# A minibinder against an Anaeroplasma dehydratase

The target was the 3-hydroxyacyl-[acyl-carrier-protein] dehydratase of Anaeroplasma, an enzyme of fatty acid synthesis. The site lay across its β-strands and an adjoining loop.

Target sequence: MLYNKEDIKRIIPHREPMLLLDEILEVNVLEDGNIIVKGKKTFTGEEDFFKGHFPNLPVVPGVLVLEAIAQTGAVYCLSLEENKGKNVFLVGADNIKWRRSILPKEEVYITITQGRVRHGLGKAHGEAYVDGCLACQADLVVAIR

Starting binder, 83 residues: SNKGLEEAYEKYLAGAKVLMKRAEAEGSLKKMAAVAETMSNLGHLLNFYKSQAAQDPAAYEQLLQEAEKAMRGHFEDLKEELN

Computed backbone of the complex, before any changes:
């Protein structure tokens, strides 16, 4: 475990009920300058959004899985001195696929491959896994200022 | 109004279009893809800064300067990559 939830809160501005990341497991900086970040989230089933999504059938909303993927990338991005104190905004998402539903209590493992932010834009490819199976993928573009 | 932001965008988009025509004349799919990516980035920056300016009109001049600097950076990186 590289960062626990308290460490994450010191790096990114997100707070409950929109802090959708429990821990960062590892960060690997590759020789080509790309970065692999791995995170983990478990939705408890007690979150208020389950009341509406769906009554009698609790399923994690797919858009919140996408947000969890984005927050995982934001941790590394905002941990860098050059980006400290900035905000991260989603400005694009492409090639999004949800391949299975995610239920309460399931451990969600997130892997992000990203480059460094260049001229206010960052790009990443993110994947979320449950039980070793791909549940969500997306290509993200973020603006930082 | 967003006139200054749109003018900055159109300036760098026009430059990228010139580079696209050159990449097409060379038959280089790699260079064409690099130009297309930069054109996409310029669009993302325009839309993002228009949204920021709508939320904080008093900061418009600062936002315009930031947007132009970001757009210029992407365009200059493109020129270096195509060299």
């Amino acid at each position: 475990m590289l960062y626990n939830k308290e460490d994450i809160k010191r790096i990114i501005p997100h707070r409950e009920p929109m802090l959708l990341l429990d821990e960062i497991l590892e960060v690997n900086v590759l020789e080509d300058g790309n970065i692999i970040v791995k995170g983990k989230k478990t939705f408890t089933g007690e979150e208020d959004f389950f009341k509406g999504h769906f009554p009698n059938l609790p399923v994690v909303p797919g858009v919140l899985v996408l947000e969890a993927i984005a927050q995982t990338g934001a941790v590394y991005c905002l941990s860098l001195e050059e980006n400290k104190g900035k905000n991260v905004f989603l400005v694009g998402a492409d090639n999004i696929k949800w391949r299975r539903s995610i239920l309460p209590k399931e451990e969600v493992y997130i892997t992000i491959t990203q480059g460094r932010v260049r001229h206010g834009l960052g790009k990443a490819h993110g994947e979320a896994y449950v039980d070793g199976c791909l549940a969500c993928q997306a290509d993200l573009v973020v603006a930082i200022r | 109004s967003n006139k200054g932001l749109e003018e900055a965008y159109e300036k760098y988009l026009a430059g990228a279009k010139v580079l696209m025509k050159r990449a097409e004349a060379e038959g280089s799919l790699k260079k064409m893809a690099a130009v297309a990516e930069t054109m996409s980035n310029l669009g993302h920056l325009l839309n993002f800064y228009k949204s920021q300016a709508a939320q904080d009109p008093a900061a418009y001049e600062q936002l315009l300067q930031e947007a132009e600097k970001a757009m210029r950076g992407h365009f200059e990186d493109l020129k270096e990559e195509l060299n």

The target's strands presented a nonpolar patch of F89, V91, G92, L121, V141 and A143, along with the charged D94, K123 and R145, while the loop supplied R118 and H119. The binder met this surface with helices 2 and 3. Throughout, residues numbered 89 or higher are the target's, and lower numbers are the binder's.

Each mutant was made from and compared with the best design so far, called the parent. All structures and binding effects were computed, and experiments would be needed to confirm them.

## Helix 2 over the strands

The first mutant combined F48->Y, L63->M and A70->E, and the predicted result was a large loss of binding. In the parent, F48 rested on target F89, V91, A143 and R145, while L63 only grazed R145 and A70 brushed H119. The mutant could not be placed reliably, so there were no new contacts to show which substitution did the harm.

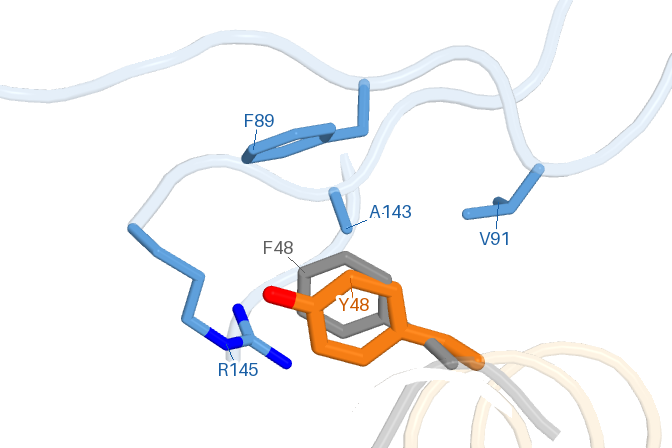
F48->Y beside target F89, V91, A143 and R145, with the old side chain gray, the new one orange and target residues blue. These views use one predicted model apiece and draw its polar contacts as dashes; only those that persist from model to model count as bonds in the text.

All told, the F48->S, G73->S mutant was predicted to bind far more weakly. It had no dependable binding position. Serine was probably too small and polar to replace the ring at 48, although a side chain at 73 may also have disturbed the glycine's backbone hydrogen bond to target H119.

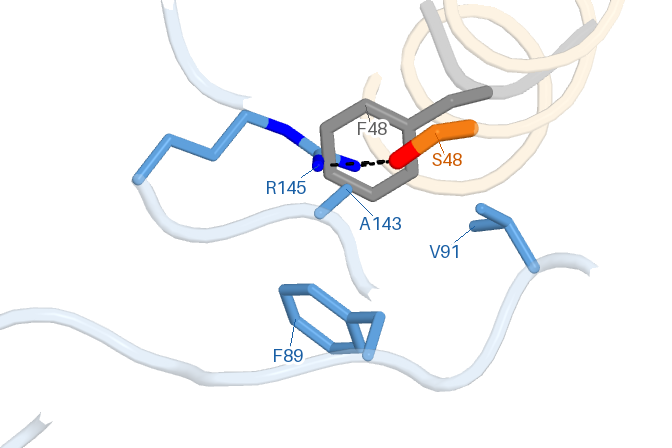
F48->S with target F89, V91, A143 and R145.

F48->L with Y49->F was expected to leave the binder much less able to bind. Leucine kept target F89 but let go of V91, A143 and R145, and binder H44 lost L121. New packing of F49 against R145 and E37 against K123 did not compensate, suggesting that a smaller hydrophobic side chain at 48 covered too little of the patch.

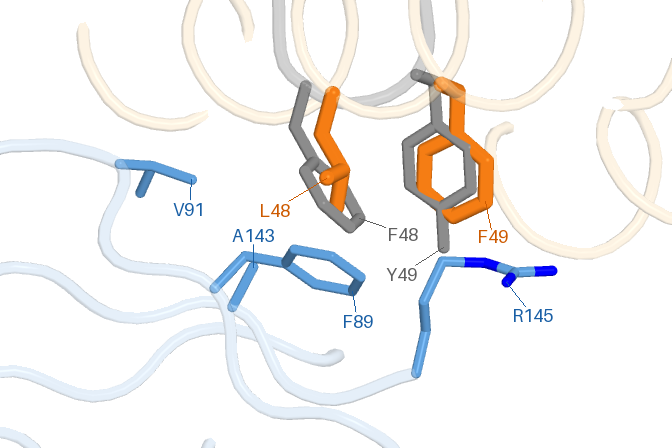
F48->L and Y49->F near target F89, V91, A143 and R145.

## Around L121 and the loop

After H44->Y and H74->F, the binder was predicted to hold the target more tightly, and this mutant became the parent. Y44 on helix 2 lay against target V91, L121 and V141, as the histidine had. F74 on helix 3 gave up hydrogen bonds to the backbone of R118 and H119, but kept its packing on H119 and L121 and extended it to R118. Binder L63 also settled against R145. Larger, less polar rings plausibly suited this surface, though neither substitution could be credited alone.

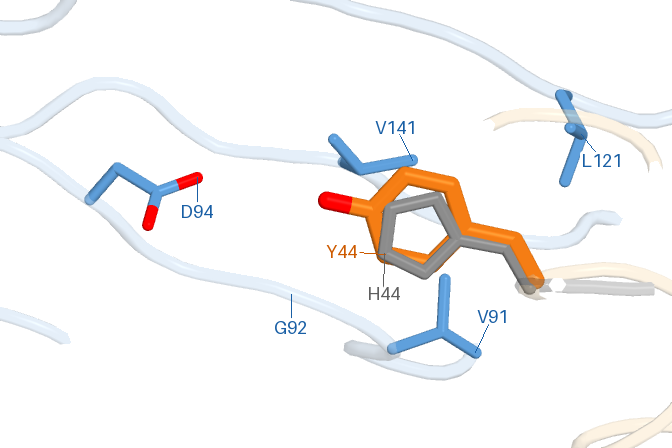
H44->Y among target V91, G92, D94, L121 and V141.

Computed binding after Y44->F, L45->A and A70->R was weaker. F44 kept the tyrosine's partners, and R70 stayed against target H119 while adding a hydrogen bond to the I144 backbone. A45, however, no longer reached L121. That lost nonpolar contact was a plausible cost, as were the missing hydroxyl and the arginine's bulk.

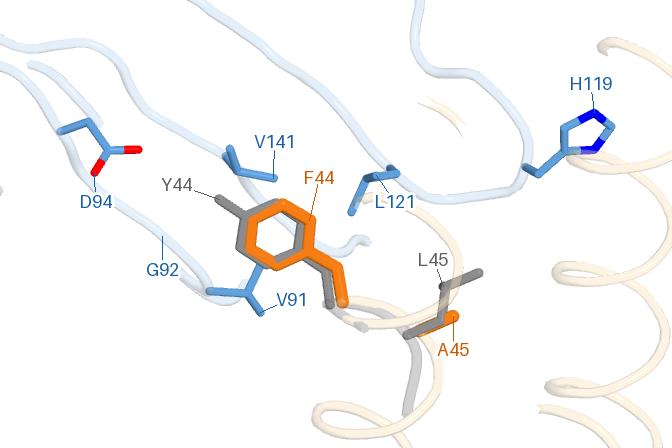
Y44->F and L45->A with target V91, H119, L121 and V141.

Following Y44->W, L45->V and Y49->D, the modelled complex showed severely impaired binding. W44 added target G92 to the tyrosine's contacts, V45 still met L121, and D49 formed a salt bridge with R145, which Y49 had only skimmed. Meanwhile R145 lost its hydrogen bond from binder Q52 and its packing with L63, so the new bridge may have displaced a better arrangement.

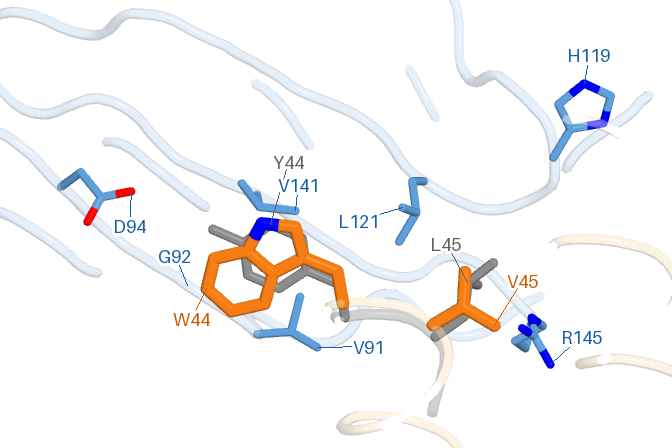
Y44->W and L45->V near target V91, G92, L121, V141 and R145.

For L45->Y with D77->F, the prediction was a large loss relative to the parent. L45 had touched target L121, while D77 had made a salt bridge to R118 and both hydrogen-bonded to and leaned on H119. No trustworthy complex emerged, but phenylalanine could not have supplied those polar bonds, and tyrosine may have crowded L121.

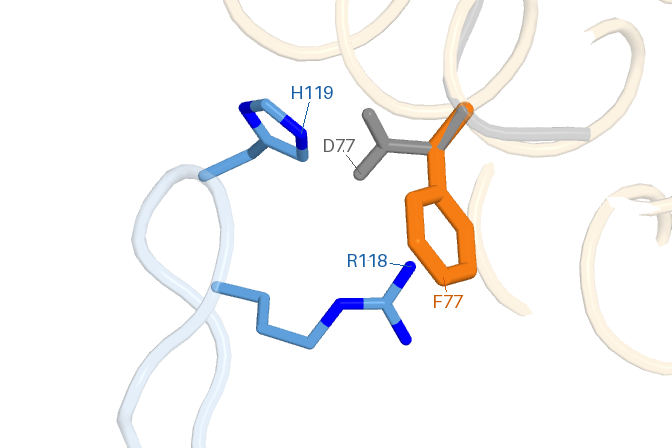
D77->F, with the mutant laid onto the parent's pose, beside target R118 and H119.

## The charged residues and the periphery

Overall, the F48->Y, E66->D mutant was computed to bind far more weakly. Y48 retained the phenylalanine's partners and D66 still paired with target R145, so the direct contacts did not explain the loss. R145 gained packing from binder Y49 but again lost the Q52 hydrogen bond and L63 contact. An added hydroxyl or a shortened acid may have been enough to shift it.

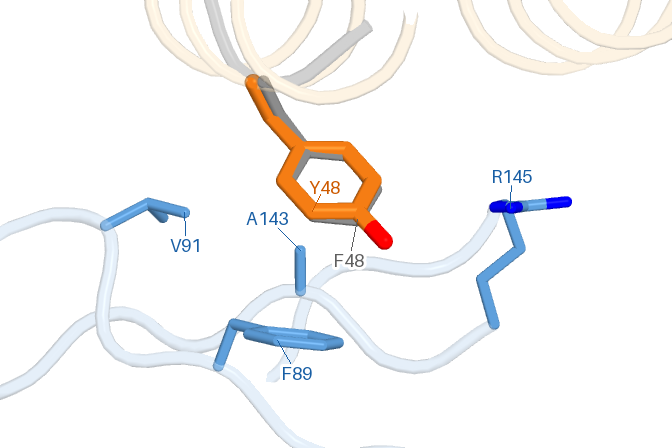
F48->Y against target F89, V91, A143 and R145.

L29->K, E37->D and S40->E, all on helix 2, were expected to leave the binder better able to bind, and were carried forward in a new parent. Position 29 made no lasting target contact either way, and D37 preserved the salt bridge to target K123. Where serine had been unengaged, E40 also bridged to K123, despite sitting near the like charge of D94. The added ion pair was the likeliest benefit, though it was not tested alone.

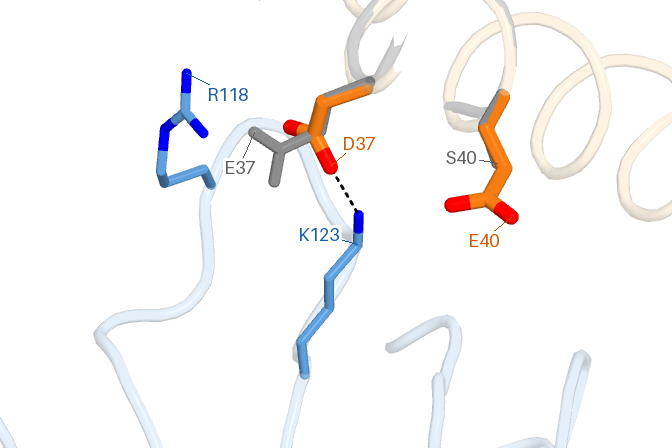
E37->D and S40->E with target R118 and K123.

After K69->A and L82->F, the modelled binder held on about as tightly as the parent, which was retained. Neither helix 3 position engaged the target steadily, before or after.

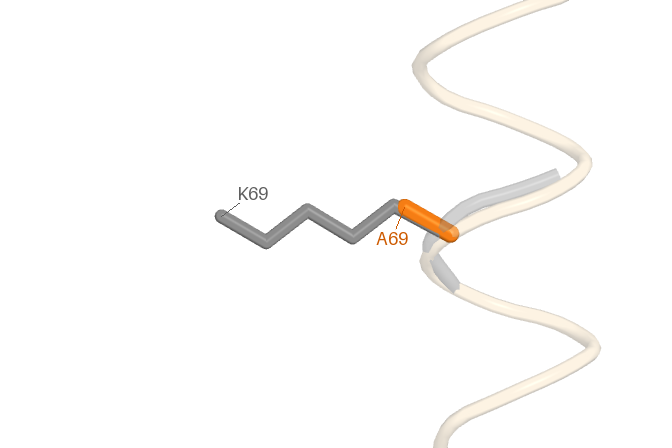
K69->A, with no target residue near enough to draw.

Predicted binding after E7->R and V35->A was essentially the same, and the parent stayed. These positions on helices 1 and 2 remained outside the interface, which probably explained why even a charge reversal mattered little.

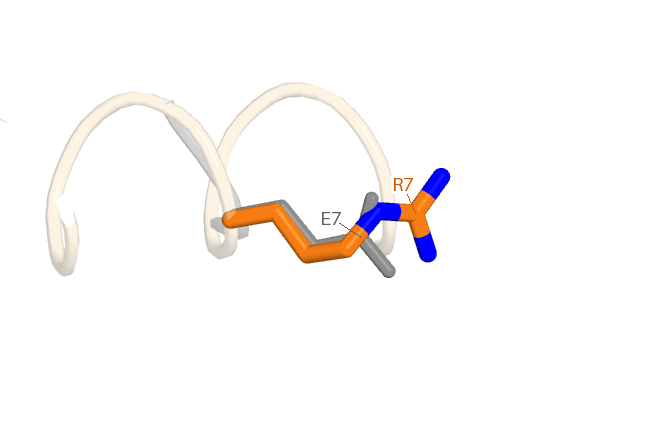
E7->R, with no target residue within drawing range.

## Across the face of helices 2 and 3

Following Y44->H, Q55->M and F74->H, the complex showed impaired binding in the prediction. H44 kept target V91, L121 and V141, while H74 regained its hydrogen bonds to the loop backbone but stopped packing on R118. Position 55 stayed out of contact, and binder E40 lost its bridge to K123. Restoring the histidines thus supported the idea that this pair of positions preferred less polar rings.

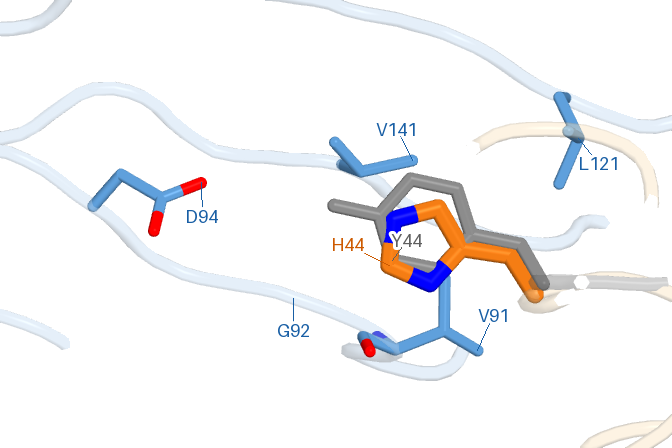
Y44->H among target V91, G92, D94, L121 and V141.

For L45->M with E66->A, the computed result was a loss relative to the parent. Methionine still touched target L121, but alanine abolished the salt bridge to R145, the more obvious suspect. Binder A70 also came away from H119, and the removal of E40 from the vicinity of D94 did not make up the difference.

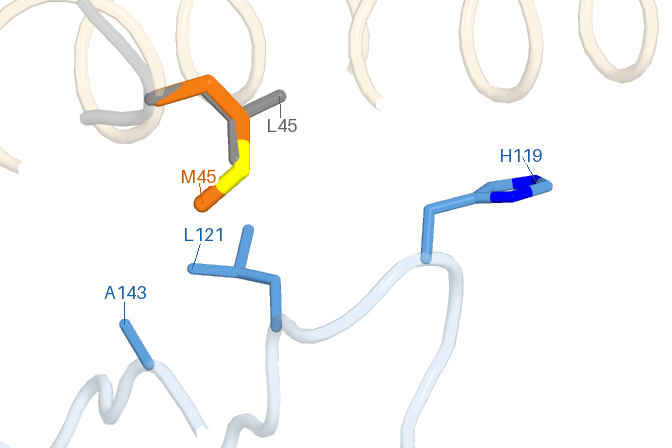
L45->M near target H119, L121 and A143.

All told, the F48->N, E66->K, G73->I mutant was predicted to bind far more weakly. Its placement was too uncertain for contacts to be read, but each substitution was chemically suspect. A small amide replaced the ring on the nonpolar patch, a positive charge replaced the acid paired with target R145, and a branched side chain appeared where the backbone had bonded to H119.

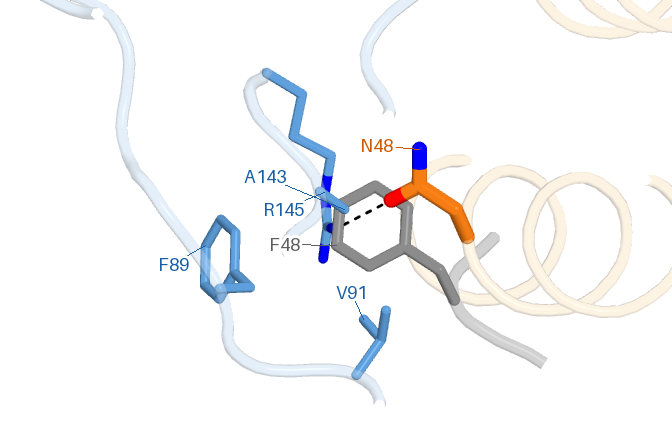
F48->N with target F89, V91, A143 and R145.

L63->Q with G73->Q was expected to leave the binder less able to bind. Q63 scarcely reached target R145, where leucine had packed. Q73 lay against H119 and hydrogen-bonded to it, replacing the glycine's backbone bond. Either the looser contact with R145 or added bulk at the loop could have been responsible.

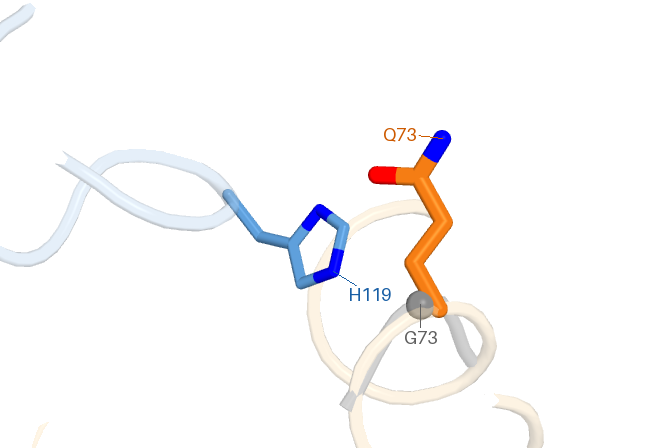
G73->Q beside target H119.

After N41->W, E66->Q and F74->D, the binder's predicted hold was much looser than the parent's. No convincing bound arrangement was found. N41 had touched target L121 and hydrogen-bonded to K123, E66 had paired with R145, and F74 had covered R118, H119 and L121. Adding bulk at 41, removing the charge at 66 and exchanging a ring for an acid probably disrupted too much at once.

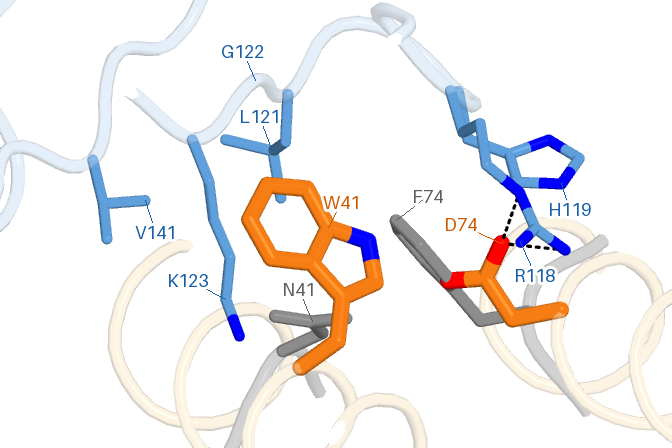
N41->W and F74->D near target R118, H119, L121 and K123.

Computed binding after V35->A and F74->L was weaker. L74 kept target H119 but lost R118 and L121. Position 35 stayed clear of the target, and V35->A had already appeared in a neutral mutant, so the missing ring was the likely cause.

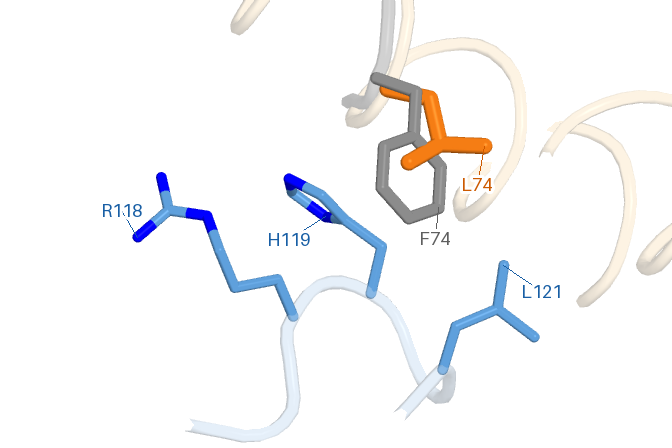
F74->L with target R118, H119 and L121.

## The interface as a whole

The best design carried L29->K, E37->D, S40->E, H44->Y and H74->F. It was predicted to bind far better than the starting binder, with a confidently modelled interface.

Its sequence: SNKGLEEAYEKYLAGAKVLMKRAEAEGSKKKMAAVADTMENLGYLLNFYKSQAAQDPAAYEQLLQEAEKAMRGFFEDLKEELN

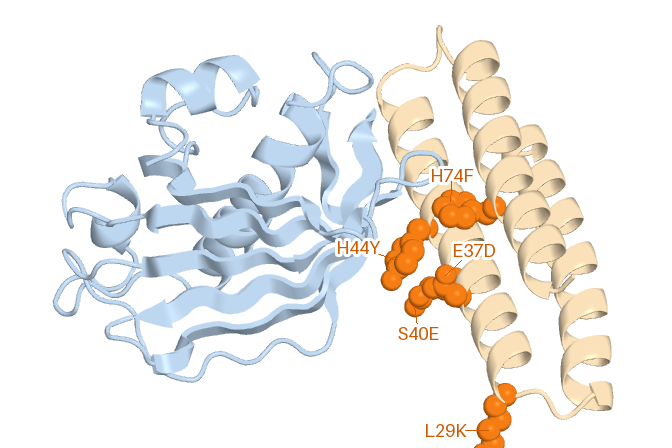
The whole complex, with the target pale blue, the binder pale orange and side chains that differ from the start as orange spheres.

The predictions favored an aromatic center on the binder: F48 across target F89, V91, A143 and R145, Y44 over V91, L121 and V141, and F74 spanning the loop and L121, with L45 alongside. Around it they favored acids facing the target's basic residues, with D37 and E40 at K123, E66 at R145 and D77 at R118. Binder N41 supported K123, Q52 and L63 held R145, and the small A70 and G73 lay against H119.

Because substitutions came in groups, the warnings about single positions remained inferences. The predictions argued against replacing F48, even with tyrosine, returning 44 and 74 to histidine, or giving up the ring at 74. They also disfavored removing the acids at 66 and 77, enlarging 70 or 73, and gaining contacts with target R145 at the expense of Q52 and L63.